Client: The target is a bacterial phasin domain-containing protein, possibly just one domain of it.

Its sequence is: MDTIDTRHVSNTPGQPSAISGRHASHDPDFDRSVTILGNAFDIFLDARDAWRDASAAIRTARATPDPDWSVIHPLALHFADTTLHAIQSGTQLGIASMEAEMRLYNSGAQPGNLDDPRVQWLTLAAQAISNALQEFDRERGRTADLLPPAN

The starting nanobody is: EVQLVESGGGLVQPGGSLRLSCAASGFTLSDYNTAWYRQAPGKGRELVAGIIYDGKSAYADSVKGRFTISRDNAKNTLYLQMNSLRPEDTAVYYCAAHNKYGGWFLGSAKYWGQGTLVTVSS

Here is the predicted structure of the unmutated complex.
Amino acid sequence: MDTIDTRHVSNTPGQPSAISGRHASHDPDFDRSVTILGNAFDIFLDARDAWRDASAAIRTARATPDPDWSVIHPLALHFADTTLHAIQSGTQLGIASMEAEMRLYNSGAQPGNLDDPRVQWLTLAAQAISNALQEFDRERGRTADLLPPAN
Amino acid sequence: EVQLVESGGGLVQPGGSLRLSCAASGFTLSDYNTAWYRQAPGKGRELVAGIIYDGKSAYADSVKGRFTISRDNAKNTLYLQMNSLRPEDTAVYYCAAHNKYGGWFLGSAKYWGQGTLVTVSS
Repeated sequence: MDTIDTRHVSNTPGQPSAISGRHASHDPDFDRSVTILGNAFDIFLDARDAWRDASAAIRTARATPDPDWSVIHPLALHFADTTLHAIQSGTQLGIASMEAEMRLYNSGAQPGNLDDPRVQWLTLAAQAISNALQEFDRERGRTADLLPPAN
Repeated sequence: EVQLVESGGGLVQPGGSLRLSCAASGFTLSDYNTAWYRQAPGKGRELVAGIIYDGKSAYADSVKGRFTISRDNAKNTLYLQMNSLRPEDTAVYYCAAHNKYGGWFLGSAKYWGQGTLVTVSS
């Protein structure tokens, strides 16, 4: 990989491979929506990965027969922080998805017309986003006991 | 039984205002992505404004700055405040609920209201 000569290609750490990059359409408004949506998805996936690491750390610390509260307490605070960031980034991803679909379909593109490369790309992207958000919510439901009590 | 019931449509002069309401029963609006659509005579139905399940909203460019979508979770009701109305805003307005992980196109809506007519005419 010639990363020195190709800094203009997307090789930034954390870029999602599923929906980042170019598509066949030469629609500048849609291309901008693709970039915004890809960036929002990347931010969410990074936040989710940090959340997963935090949840694993606290589970490991709690699995011992005599858990050390001085270790667990900072992990629980960090887990709560990563949970908030993952939820916030998922919200921004949902907004970006809604705006992308609104712009494409209000411009006259037909939902379900997979002969339109823009509709095809957005349909696949929306499916990937939906799967990721649903998986996060399911995983989070199994970690509710790891959060500090509400104040 | 699940229902979405719109109200508040009517005849208004250009520059006027209307507030649409959409009362939901049989399900909790805040568990869904909710939206207002409109359909002008002879035209396709278009998305006007939406709220994702956690309360953030977005607008079509043609209404941004003039329309405000909001939700009252205690009343389980979705609203659309329409200001600075133009003849081009004349349409039947529909509220819809989408699964929170689904898309926003017409075929992905789980529940629809019956529609309320807004006419903007001098």

Where is the site?

Consultant: It is a mostly helical surface, where the target's nonpolar I95, M98 and M102 lie among charged residues such as E99 and E101. Numbering runs sequentially along each chain, without an antibody scheme. Nothing here is measured in a lab: both the structures and the verdicts are computed predictions.

Client: What happens with I52S and G103H?

Consultant: The binder's I52, in CDR2, rests against target T91 and I95, while G103 in CDR3 grazes target E101. The mutant underperforms the starting design in silico and is dropped. It has no reliable pose, so contacts cannot explain why, though histidine may crowd a spot where glycine fits.

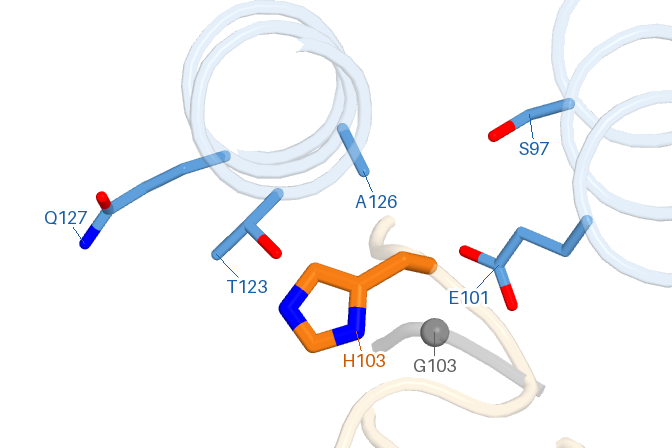
G103H is shown near target S97, E101 and T123, with the old side chain gray, the new one orange and target residues blue. These views use one predicted model apiece and draw its polar contacts as dashes; some don't hold up in repeat predictions, and the text doesn't count them.

Client: And G50R with Y59G?

Consultant: In CDR2, G50 brushes target M98 and Y59 brushes target M102. By the model, this mutant is less likely to bind, so the start stays. Its placement is uncertain; a long, charged arginine may suit the methionine patch poorly, or losing the tyrosine may loosen the loop.

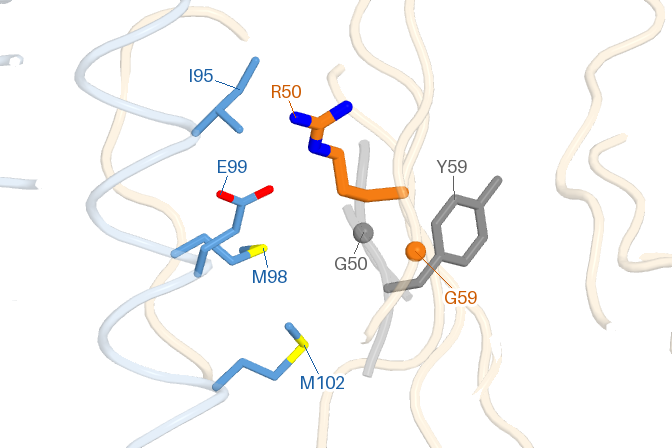
G50R and Y59G appear with target I95, M98, E99 and M102.

Client: How about G50M, S57R and Y101E?

Consultant: G50 and S57 lightly touch target M98, and S57 also I95. Y101 in CDR3 lies along target L133 and Q134 and hydrogen-bonds to S130 and D137. In silico, the trio underperforms the start. No dependable pose emerges, and added CDR2 bulk is only one possible cause.

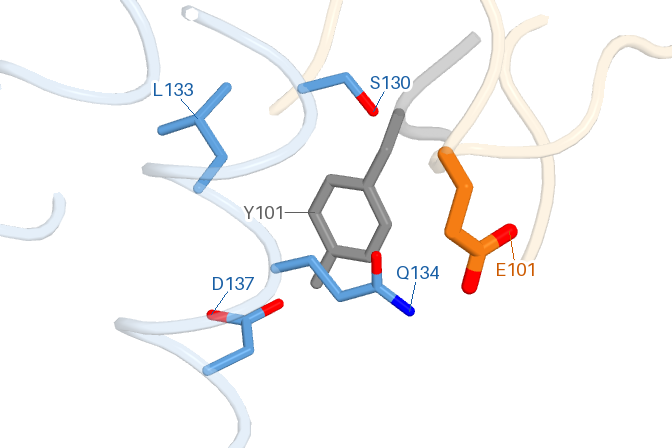
Y101E is laid onto the earlier pose beside target S130, L133, Q134 and D137.

Client: What do K56F and W104I do?

Consultant: K56 in CDR2 leans on target T91 and I95. W104 in CDR3 covers target M98 and E101, with a backbone hydrogen bond to the latter. The model rates the mutant less likely to bind than the start and cannot place it firmly. Isoleucine may fill the tryptophan's space poorly in this setting, but neither change is isolated.

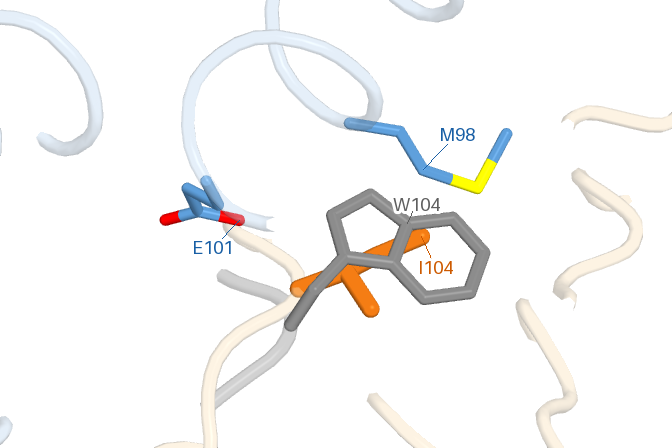
W104I is shown with target M98 and E101.

Client: And I52V, K56V and Y101Q together?

Consultant: These replace two residues resting on target T91 and I95, plus the tyrosine bonded to S130 and D137. The combination underperforms in silico, leaving the start as the best design so far. Without a trustworthy pose, the cause stays open.

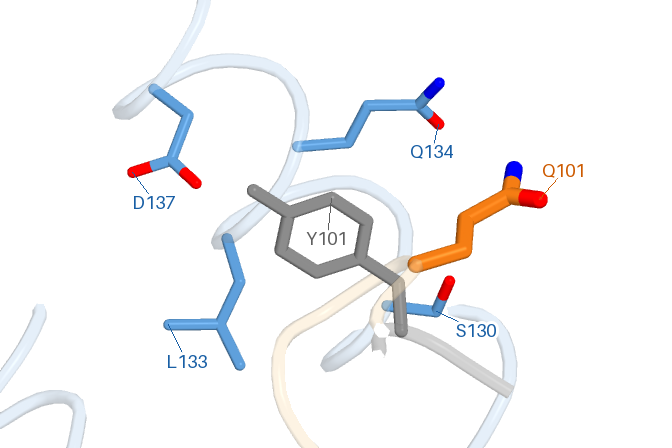
Y101Q is overlaid on the earlier pose near target S130, L133, Q134 and D137.

Client: What about I52L with K56H?

Consultant: Again, both old side chains sit against target T91 and I95. This mutant outperforms the start in silico, and both changes carry forward. H56 keeps both contacts, while L52 only skims T91, G94 and I95, so the contacts do not explain the gain.

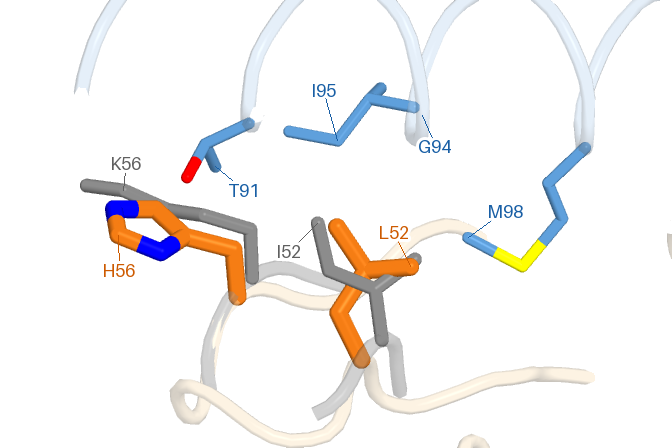
I52L and K56H appear beside target T91, G94, I95 and M98.

Client: From there, how do S57A and W104F fare?

Consultant: S57 now has no stable contact, and W104 still lies on target M98 and E101. The result is less likely to bind, by the model, and is set aside. A57 grazes M98. F104 keeps M98 and the backbone bond but stops packing against E101, while binder F105 trades target P111 for A126. Either change could be responsible.

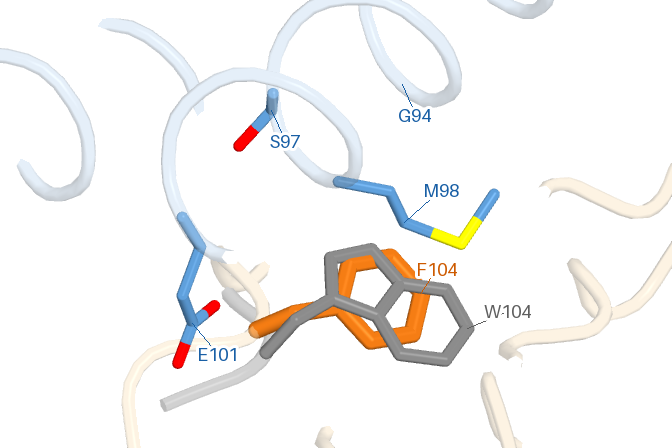
W104F is drawn with target G94, S97, M98 and E101.

Client: What of Y101L and F105R?

Consultant: Y101 still bonds to target S130 and D137. F105, also in CDR3, meets target Y105 and P111, and its backbone bonds to E101. In silico the mutant underperforms the best design so far by a wide margin, with no settled pose. Putting a charge in place of a nonpolar ring at 105 is a plausible cause.

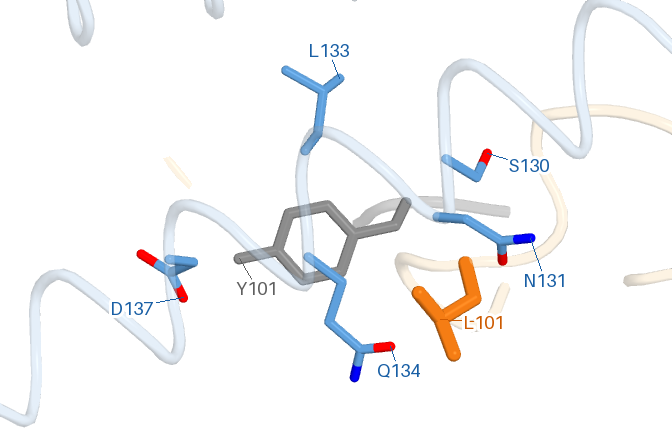
Y101L is shown near target S130, L133, Q134 and D137.

Client: And L52S, Y101K and W104T?

Consultant: L52 skims target T91, G94 and I95, Y101 holds the stretch from S130 to D137, and W104 covers M98 and E101. By the model, this mutant is more likely to bind, and it becomes the best design so far. The pose shifts: S52 meets target M98, T104 meets E101, T123 and A126, and K101 has no lasting contact. Binder K64 gains a salt bridge to target E99, F105 moves from target Y105 to M98, and L106 takes up Y105. The new seating may outweigh the losses, which include binder D54's hydrogen bond to T91, but no single change earns the credit.

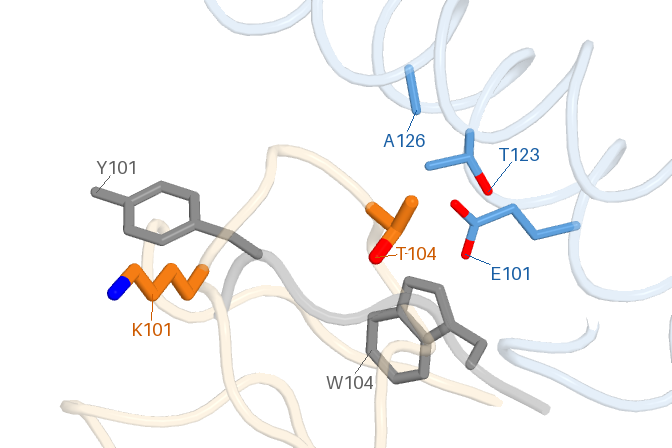
W104T and Y101K appear with target E101, T123 and A126, the old binder laid onto the new pose.

Client: What follows from A58H with F105R?

Consultant: A58 in CDR2 and F105 both press on target M98. The mutant is far less likely to bind, by the model, and is discarded without a credible pose. Both mutants carrying F105R fall sharply, suggesting that arginine is unwelcome there, although histidine could also crowd position 58.

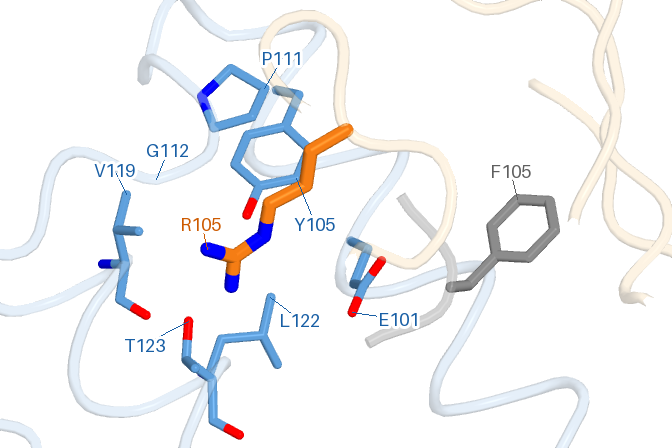
F105R is laid onto the earlier pose among target E101, Y105, P111 and L122.

Client: How about I51L and T104V?

Consultant: I51 in CDR2 just reaches target M98, and T104 contacts E101, T123 and A126. In silico the mutant is about level with the best design so far, so neither change is kept. L51 still brushes M98, and V104 retains only T123. Valine resembles threonine without the hydroxyl, so that group probably contributes little.

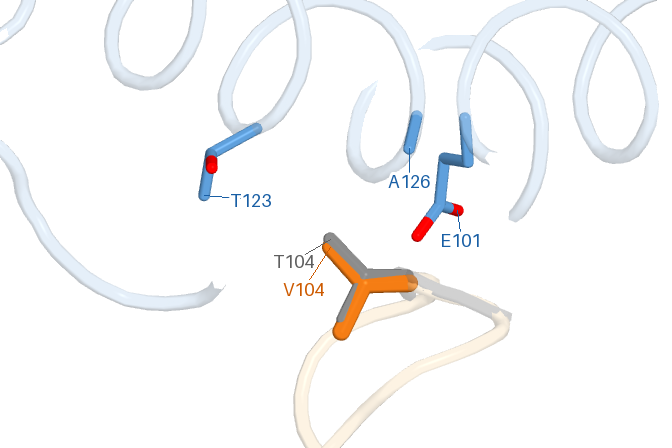
T104V is shown beside target E101, T123 and A126.

Client: And T104F with K110E?

Consultant: T104 has those same partners, while K110 in CDR3 makes no consistent contact. The pair outperforms the best design so far in silico and is kept. F104 lies against target S97, M98 and E101, with a backbone bond to E101; E110 stays unengaged. Framework Y37 and L47 gain target Y105, and A58 gains M102. The ring may suit the shifted pose better than the earlier one, though a charge effect from K110E remains possible.

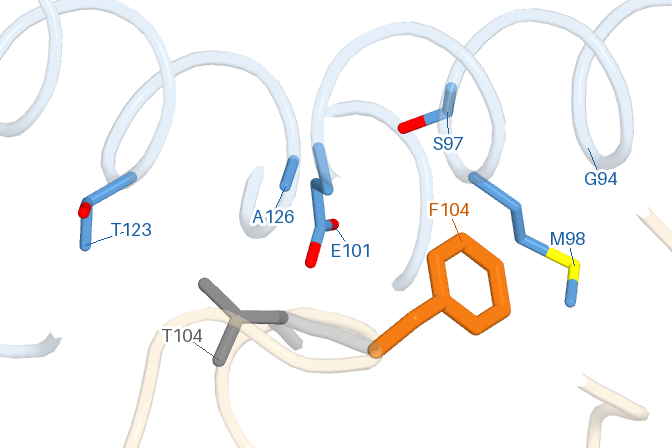
T104F appears among target S97, M98, E101, T123 and A126.

Client: What do A58I, G102K and F105Y give?

Consultant: A58 and F105 both sit on target M98 and M102, and G102 in CDR3 grazes Q127. This mutant underperforms heavily in silico and is dropped. No clear pose results; larger side chains or a buried hydroxyl may disturb the fit against the methionines.

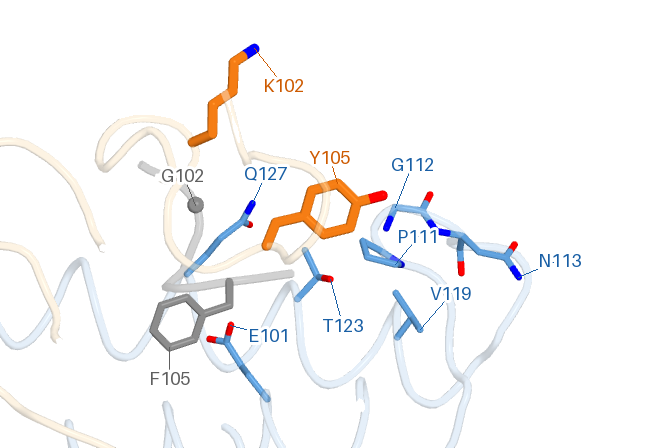
F105Y and G102K are overlaid on the earlier pose near target E101, P111, T123 and Q127.

Client: What about A58K with F104Y?

Consultant: A58 touches the two methionines, and F104 touches target S97, M98 and E101. The model finds this mutant far less likely to bind than the best design so far and gives no reliable placement. Every mutant enlarging A58 fares very poorly, hinting at tight space, but the tyrosine's hydroxyl could also matter.

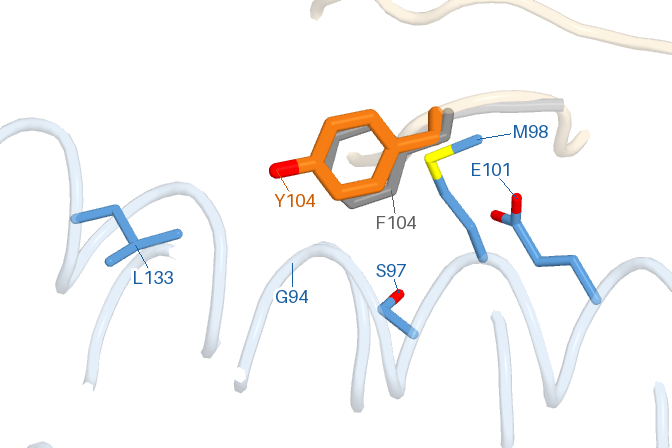
F104Y is drawn with target G94, S97, M98, E101 and L133.

Client: And N33H with H56F?

Consultant: N33 in CDR1 has no regular partner, and H56 rests on target T91. The mutant is more likely to bind, by the model, and both changes are kept. F56 spans target T91, G94 and L133, while H33 makes no stable contact. A larger, nonpolar ring lying over glycine and reaching leucine plausibly helps, although H33 could act indirectly.

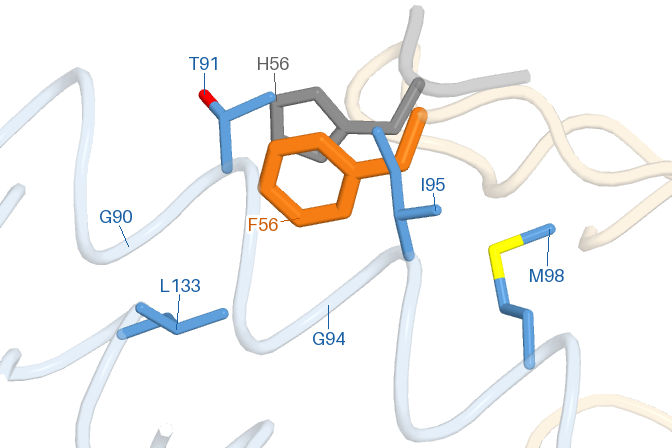
H56F is shown with target T91, G94, I95 and L133.

Client: Which design is best overall?

Consultant: That one, which far outperforms the start in silico and has a confidently predicted interface. It carries N33H, I52S, K56F, Y101K, W104F and K110E.

Its sequence is: EVQLVESGGGLVQPGGSLRLSCAASGFTLSDYHTAWYRQAPGKGRELVAGISYDGFSAYADSVKGRFTISRDNAKNTLYLQMNSLRPEDTAVYYCAAHNKKGGFFLGSAEYWGQGTLVTVSS

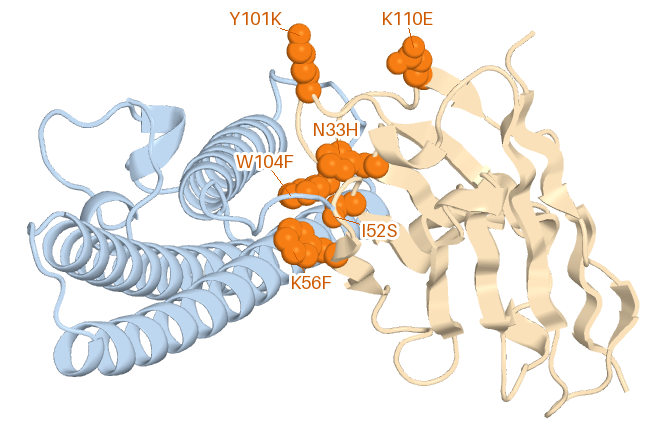
The whole final complex shows the target in pale blue, the binder in pale orange and side chains differing from the start as orange spheres.

Client: So what does this target want from a binder?

Consultant: The predictions favor covering target M98 and M102 with nonpolar rings and small neighbors. Binder F104 and S52 meet M98, while F105 and A58 meet both. Backbone groups at binder positions 104 to 106 hydrogen-bond to target E101. On one flank, binder Y37, L47 and L106 gather around target Y105; on the other, F56 covers target T91, G94 and L133, and Y53 bonds to Q134. Binder D61 and K64 form salt bridges with target R103 and E99, respectively.

The predictions lean against bulk at binder positions 50 and 58, and against charged or polar groups at 105, though each such change comes bundled with others. Context matters too: S52, F56 and F104 all appear in losing mutants as well as the final design, so each is best judged alongside its neighbors and the pose they share.